# Tuning a nanobody against a ketopantoate reductase C-terminal domain

The target is a ketopantoate reductase C-terminal domain-containing protein from an unclassified Bradyrhizobium. The site is a proline-rich loop and the helices on either side of it.

Target sequence: TANIDGVQWGKLIVNLNNALNALSNIPLRQQLAQRGWRQLFADQMAEGLAAVRAEGIAPVSPTPLPSSWMPHLLRLPDTLFGMLLGRTMKIDPEARSSMWEDLQRRRRTEIDYLQGVITAIADRRGLEAPLSRRIIALIRKAEADGKGSPGLTPEQIRAASS

Starting nanobody: QVQLVESGGGLVQPRGSLRLSCAASGFTVDDADMSWYRQAPGKEREMVSTIYVFDGGINYSDSVKGRFTISRDNAKNTVYLHMNSLKPEDTAVYYCNAELGYSNPWGQGTQVTVSS

The predicted pose of the binder on its target:
């Protein structure tokens, strides 16, 4: 295609939720049903989008809407978001991220290839990526503890030191 | 047929001004995130400015803040980059980019040369 790198970067932006799902210890559908989790995901997307664009990359949205719409849609109240999601996505009620599975099996996660890419760009470009750094620290702690997902709430993630 | 056509590049003296235009067809510019990128010889492409569709928010790279202004004219279906206080370091091919859903077309670019 005319923009294969953009497609891969667009997928990376959406996949930044894998770490949040892994920390939550709840299925993806349940995670996305809760506004607190969607607001964290929206903040993470915004951080990722800013970094990717600063790197000179125009990500291709994996949806029919521009990438900048997704953070706004994620921040909608639960009822409005539920009506939108129910019409456009069918998510297995038991589905969880592959990163959650890695934690459960005491395997090294792909955090370096997800949030780690965002922080690497931020370091080179002089940008701030505080949420990405915090999520990396939480995932690395979970890896080191070897007890699977820590089952954190959005409030606990926002309160954690990076 | 989605298409972006840049115009307005050229040779300009330092401290001069130029206005680049990006005329869109096949979609309306208020349905897309519209961006300007540039690539100087031997350098990686970099973002210059983006105007976001959802809230009209604008982002500029640090290297152009205060000197360049992005704007959108929905009636003409065109995005502009007003470049002031130009420096030799601004010499590059400037590309327009639109982010739609599933696609993000690019223009073919317009050369801006600031004499040293």

All structures and binding effects here are computed, and none is an experimental measurement. Numbering runs sequentially along each chain and follows no antibody scheme.

In the starting model, the nanobody's CDR3 and framework lie along the target's Gly56 to Pro66 loop, while binder Asp33 and Glu99 form salt bridges with target Arg53. Each candidate is made from, and compared with, the best design so far, called the parent. Mutations are always in the binder.

## Thr50Tyr + Phe54Tyr + Asp55Glu + Ser103Pro

In CDR2, Phe54 rests against target Trp69 and His72, while Thr50 and Asp55 graze target Arg53 and His72, respectively. Ser103 in CDR3 brushes target Val60. The candidate is predicted to bind far worse, and no reliable pose emerges. Added bulk may crowd CDR2, or proline may distort CDR3, but these effects cannot be separated.

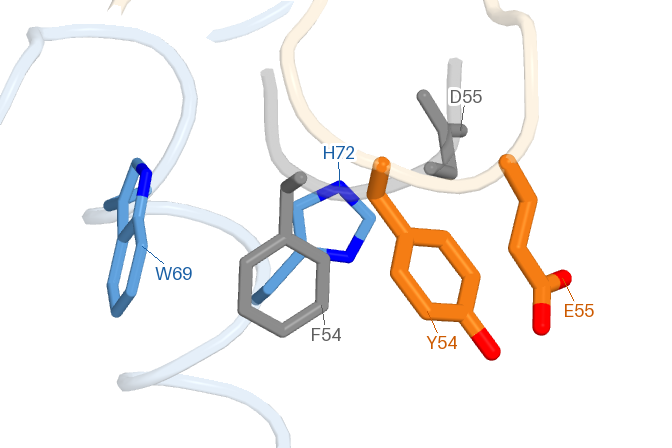
Phe54Tyr + Asp55Glu overlaid on the parent's pose, with old side chains gray, new ones orange, and target Trp69 and His72 blue. In every panel, a dashed line is a polar contact in that particular model; the text counts only contacts that most of the models share.

## Gly101Phe + Asn104Phe

In CDR3, Gly101 skims target Ser61 and Thr63 through Pro66. Binder Asn104 hydrogen-bonds to target Asn3 and the backbone of Ala58 and Pro59, and leans on Val60. The pair is predicted to destabilize the complex severely, leaving its geometry uncertain. Phenylalanine cannot replace asparagine's side-chain hydrogen bonds, and a ring may not fit where glycine sits.

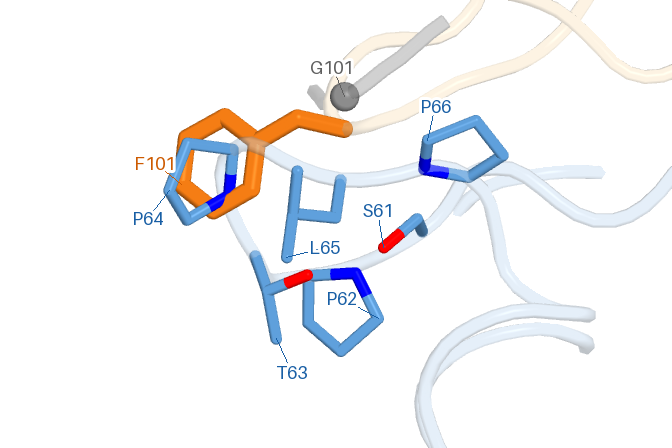
Gly101Phe on the parent's pose, beside target Ser61 through Pro66.

## Asp31Glu + Glu99Lys + Leu100Asp + Ser103Arg

Besides pairing with target Arg53, CDR3's Glu99 contacts target Pro66 and hydrogen-bonds to Ser67. Binder Asp31, Leu100 and Ser103 make only glancing contacts around target Val60, Ser61 and Pro66. Predicted binding is far worse, with no dependable pose. Placing a positive lysine beside the target's arginine is a plausible cause, though it is not tested alone.

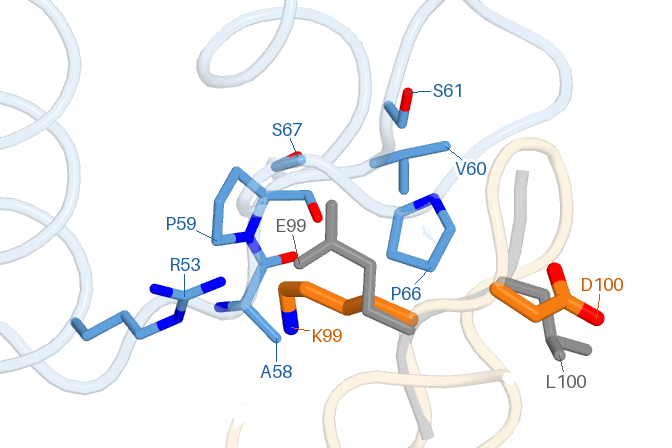
Glu99Lys + Leu100Asp on the parent's pose, near target Arg53, Ser61, Pro66 and Ser67.

## Val53Asn + Glu99Lys + Gly101Met + Ser103Ile

Binder Val53, in CDR2, sits against target Pro66 and Trp69. In CDR3, Glu99 supplies its salt bridge, while Gly101 and Ser103 lightly touch the target loop. This set is also predicted to bind much worse, and its contacts cannot be assigned. Both the charge reversal and the loss of glycine are suspects.

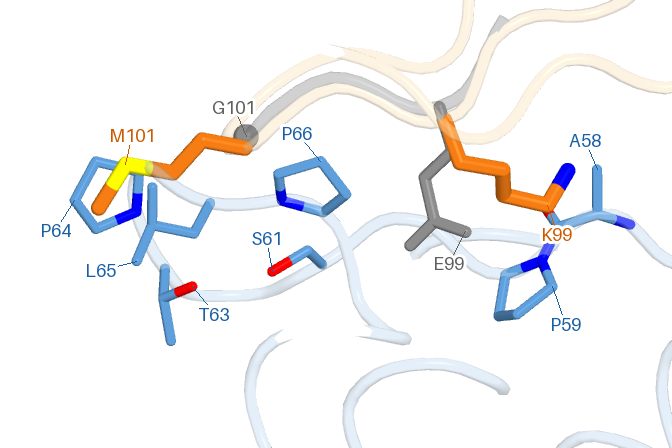
Glu99Lys + Gly101Met on the parent's pose, along target Ala58, Pro59, Ser61 and Pro66.

## Asp31Asn + Tyr52Arg

Asp31 in CDR1 just reaches target Pro66, and Tyr52 in CDR2 lies against target Ser68. The mutations are predicted to destabilize the complex greatly. No trustworthy pose results, but both make the binder more positive, which may be unfavorable near target Arg53.

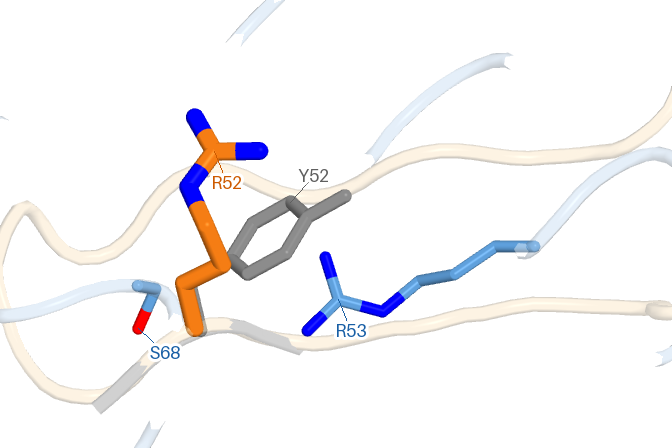
Tyr52Arg on the parent's pose, with target Arg53 and Ser68.

## Val53Gly + Gly101Thr

This candidate removes the binder valine that meets target Pro66 and Trp69, and adds a branched side chain where Gly101 skirts the target loop. It is predicted to bind far worse and cannot be placed with confidence. Lost packing, a looser CDR2 or crowding in CDR3 could each contribute.

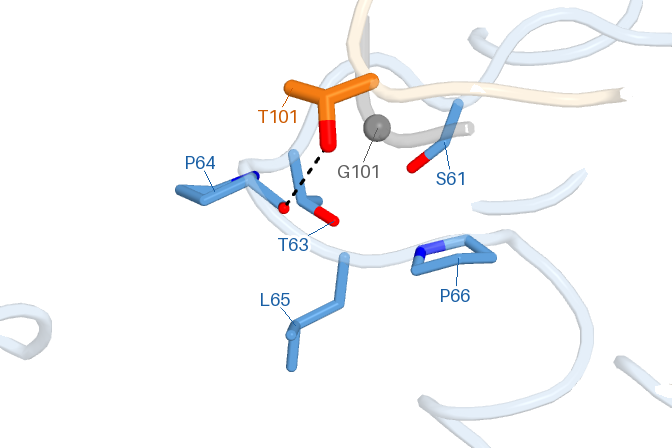
Gly101Thr beside target Ser61 and Thr63 through Pro66.

## Ala32Thr

Ala32 in CDR1 has only marginal contact with target Pro66. This mutation alone is predicted to destabilize the complex sharply, with no clear pose remaining. So faint a contact does not explain the loss. Perhaps threonine's branch disturbs CDR1 and the neighboring binder Asp33.

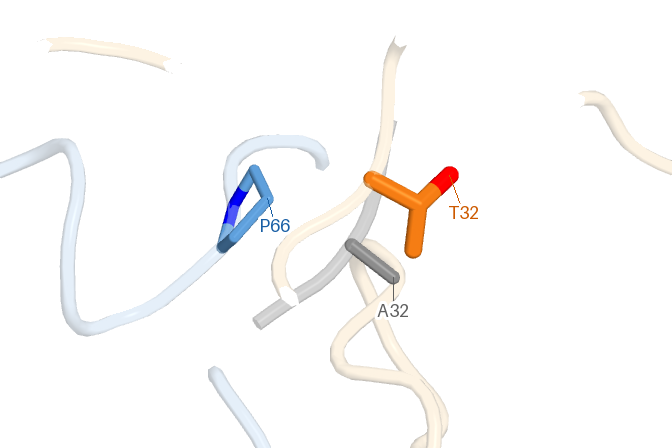
Ala32Thr next to target Pro66.

## Tyr52Asn + Asn104Ser

Binder Tyr52 rests on target Ser68, while binder Asn104 hydrogen-bonds to target Asn3, Ala58 and Pro59 and touches Val60. The candidate is predicted to bind better and becomes the parent.

The new Asn52 keeps the contact with target Ser68 and adds a hydrogen bond to target Arg53. Ser104 retains the bond to target Pro59's backbone and reaches Asn3 through its own backbone. Elsewhere, binder Asp33 gains a bond to target Ser68's backbone, and binder Glu99 trades its packing and backbone bond at target Ser67 for contact with Pro59. A richer polar network around the arginine may explain the gain, but neither mutation can be credited alone.

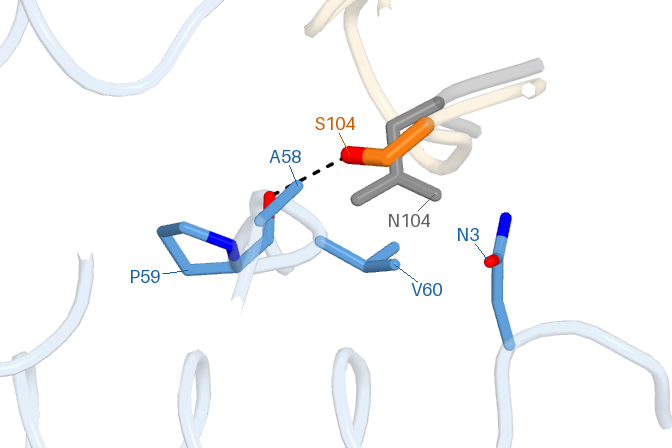
Asn104Ser with target Asn3, Ala58, Pro59 and Val60.

## Tyr102Leu

Tyr102 in CDR3 makes backbone-to-backbone hydrogen bonds with target Ser61 and Thr63 and covers Pro62 through Pro64. Leucine is predicted to bind about equally well, so the parent stays.

Leucine preserves those contacts, suggesting that the aromatic ring is dispensable. Binder Glu99 loses its salt bridge but gains contacts with target Val60, Ser61 and Pro66, while binder Ser104 loses its bond to target Pro59. These shifts may roughly cancel.

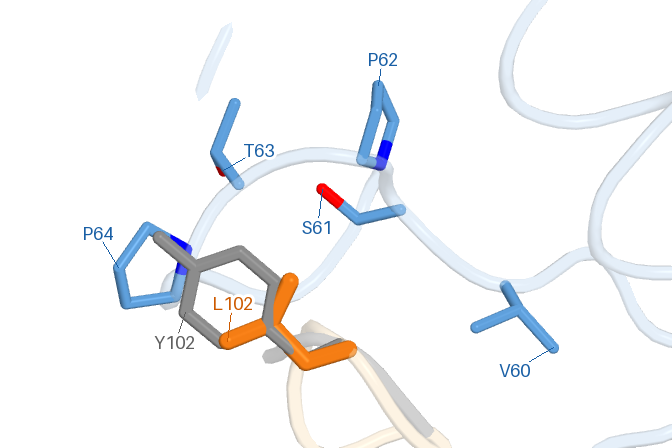
Tyr102Leu against target Val60 through Pro64.

## Tyr102Trp

The same tyrosine, lying across target Pro62 through Pro64, now becomes a larger aromatic. The candidate is predicted to bind worse. The backbone bonds and packing persist, and binder Asn97 even gains contact with target Ala58, so the contacts do not explain the result. The indole may simply fit less comfortably than tyrosine or leucine.

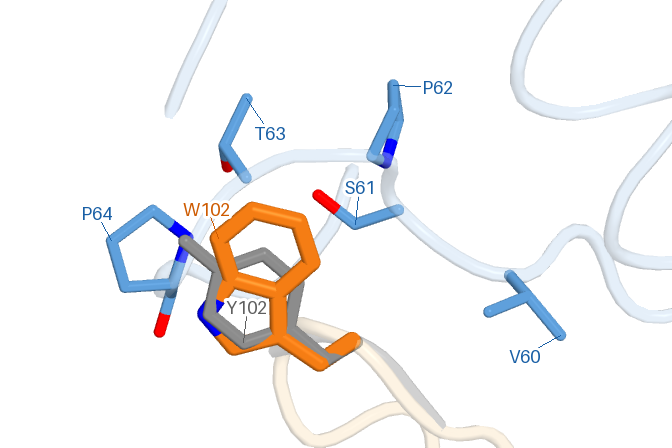
Tyr102Trp against target Val60 through Pro64.

## Glu99Asp + Ser104Asp

In the parent, Glu99 pairs with target Arg53 and touches Pro59, while binder Ser104 hydrogen-bonds to target Asn3 and Pro59. A large destabilization of the complex is predicted, without a credible pose. Aspartate may be too short for the salt bridge, or the new charge at 104 may sit badly against the target backbone.

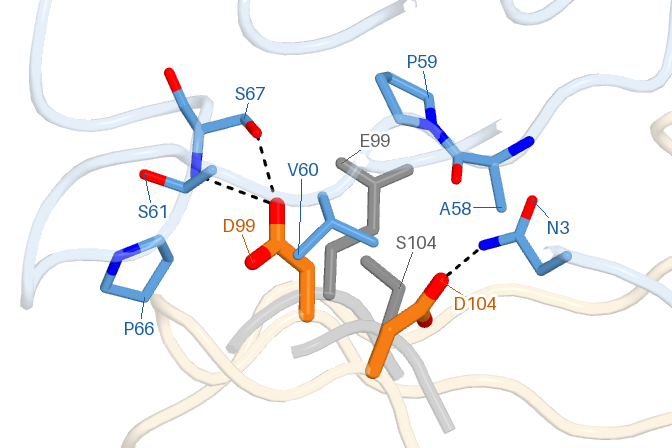
Glu99Asp + Ser104Asp near target Asn3, Ala58 through Ser61, Pro66 and Ser67.

## Ala32Ile + Asp33Ser + Leu100Val + Tyr102Met

Binder Asp33 pairs with target Arg53 and hydrogen-bonds to Ser68. Binder Ala32 and Leu100 graze target Pro66, and binder Tyr102 lines the loop. This combination is predicted to bind far worse, and its placement is unresolved. Likely causes include the lost salt bridge and another branched residue at 32.

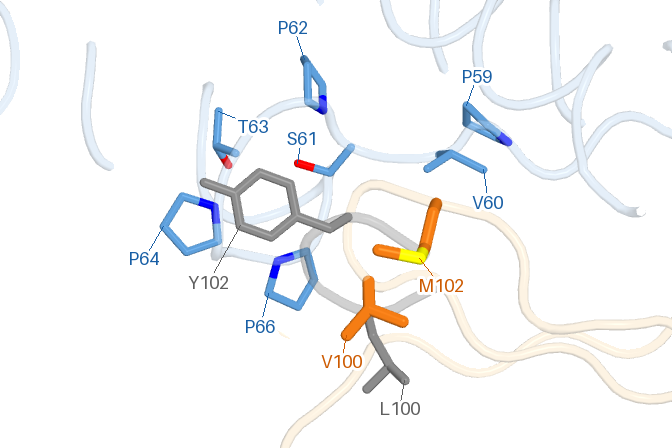
Tyr102Met + Leu100Val on the parent's pose, with target Pro59 through Pro64 and Pro66.

## Gly101Ile

Binder Gly101, lightly touching target Ser61 and Thr63 through Pro66, now changes by itself. Isoleucine is predicted to destabilize the complex drastically, and no convincing pose is found. The position probably needs glycine's small size or backbone freedom, which also fits the candidates carrying phenylalanine, methionine or threonine here.

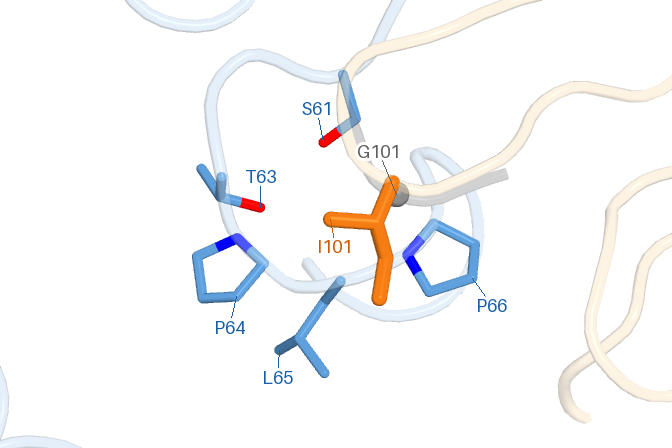
Gly101Ile beside target Ser61 and Thr63 through Pro66.

## Asn52Tyr + Val53Met + Phe54Gly + Pro105Gly

In CDR2, Asn52 bonds to target Arg53, Val53 meets target Pro66, and Phe54 lies against target Trp69 and His72. CDR3's Pro105 brushes target Asn3. The candidate is predicted to bind much worse, with no interpretable interface. Losing both asparagine's hydrogen bond and phenylalanine's packing could account for that.

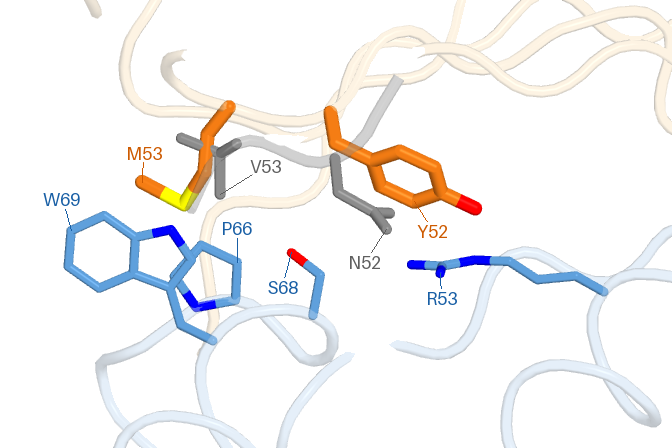
Val53Met + Asn52Tyr with target Arg53, Pro66, Ser68 and Trp69.

## Thr50Glu + Pro105Thr

Binder Thr50 and Pro105 make slight contact with target Arg53 and Asn3, respectively. Together the mutations are predicted to destabilize the complex heavily, and the pose is uncertain. Another acid may repel those already around the arginine, or CDR3 may depend on proline's rigidity.

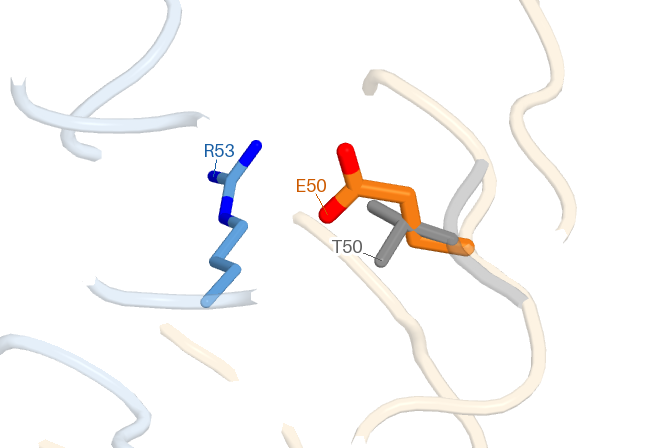
Thr50Glu on the parent's pose, beside target Arg53.

## Val53Ala

The parent's Val53 presses against target Pro66, and alanine trims away its branches. The candidate is predicted to bind far better and becomes the parent.

Ala53 only grazes target Pro66, Ser68 and Trp69, so new contacts do not explain the gain. A smaller side chain may let CDR2 settle with less strain. Glycine is smaller still, but it appears only alongside Gly101Thr, which could mask any benefit.

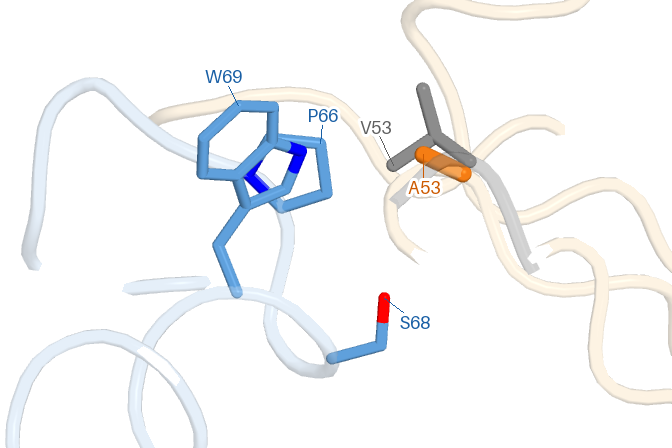
Val53Ala with target Pro66, Ser68 and Trp69.

## Val29Phe + Gly57Ser + Asn59Pro + Leu100Ala

Val29 in CDR1 and Gly57 and Asn59 in CDR2 have no consistent target contact. CDR3's Leu100 skims target Ser61, Leu65 and Pro66. The set is predicted to stabilize the complex and is kept.

Ala100 still touches the loop lightly, and the other new residues remain outside the interface. Binder Asp31 gains packing and a backbone hydrogen bond with target Trp69, and binder Ser104 now meets target Ala58. In exchange, binder Tyr37 loses contact with that alanine, and target Ser68 loses its packing with binder Asn52 and its backbone bond to binder Asp33. The benefit probably comes from indirect loop adjustments, with no single mutation identifiable as the cause.

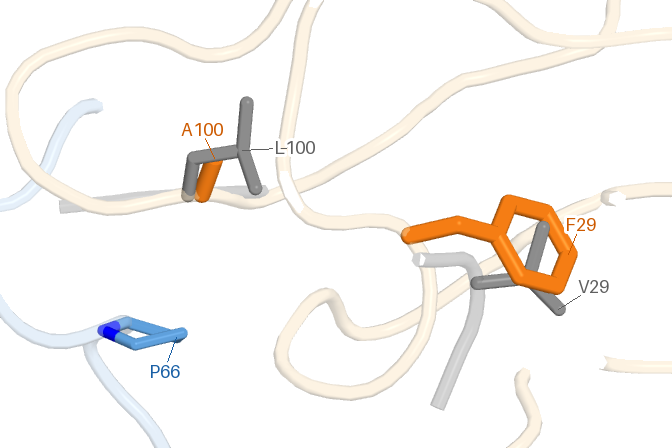
Leu100Ala + Val29Phe, shown with target Pro66.

## The resulting design and what the target wants

The best design carries Val29Phe + Tyr52Asn + Val53Ala + Gly57Ser + Asn59Pro + Leu100Ala + Asn104Ser. It is predicted to bind far better than the start, with a confidently modelled interface.

Final nanobody: QVQLVESGGGLVQPRGSLRLSCAASGFTFDDADMSWYRQAPGKEREMVSTINAFDGSIPYSDSVKGRFTISRDNAKNTVYLHMNSLKPEDTAVYYCNAEAGYSSPWGQGTQVTVSS

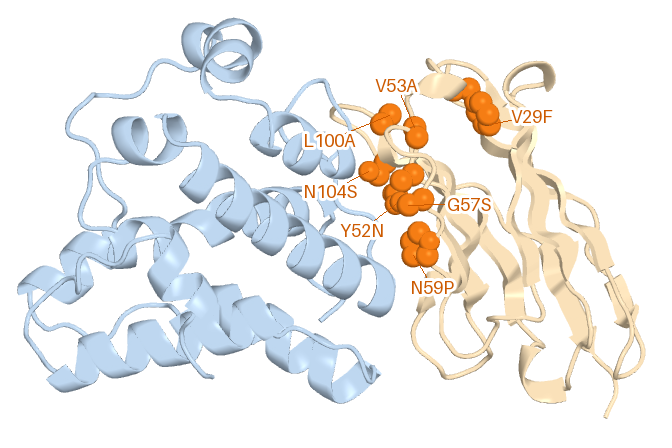
The whole final complex, with the target pale blue, the binder pale orange and the mutated side chains as orange spheres.

Around target Arg53, the predictions favor acidic and polar partners: binder Asp33 and Glu99 for salt bridges and Asn52 for a hydrogen bond. Nearby, binder Phe54 offers an aromatic face to target Trp69 and His72, assisted by binder Asp31 and Asp55. The clearest single preference is alanine over valine at binder position 53.

The target loop is recognized largely through its backbone, which hydrogen-bonds with binder Tyr102, Ser104 and the framework's Tyr37 and Arg45, while binder Trp106 covers target Ala58. Here the predictions favor glycine at 101, tyrosine or leucine over tryptophan at 102, and serine at 104 in combination with Asn52.

They disfavor branched side chains at binder positions 32 and 101, even though the original residues hardly touch the target. On the weaker evidence of combined mutations, they also argue against adding positive charge near target Arg53, shortening or removing its acidic partners, and enlarging binder Thr50.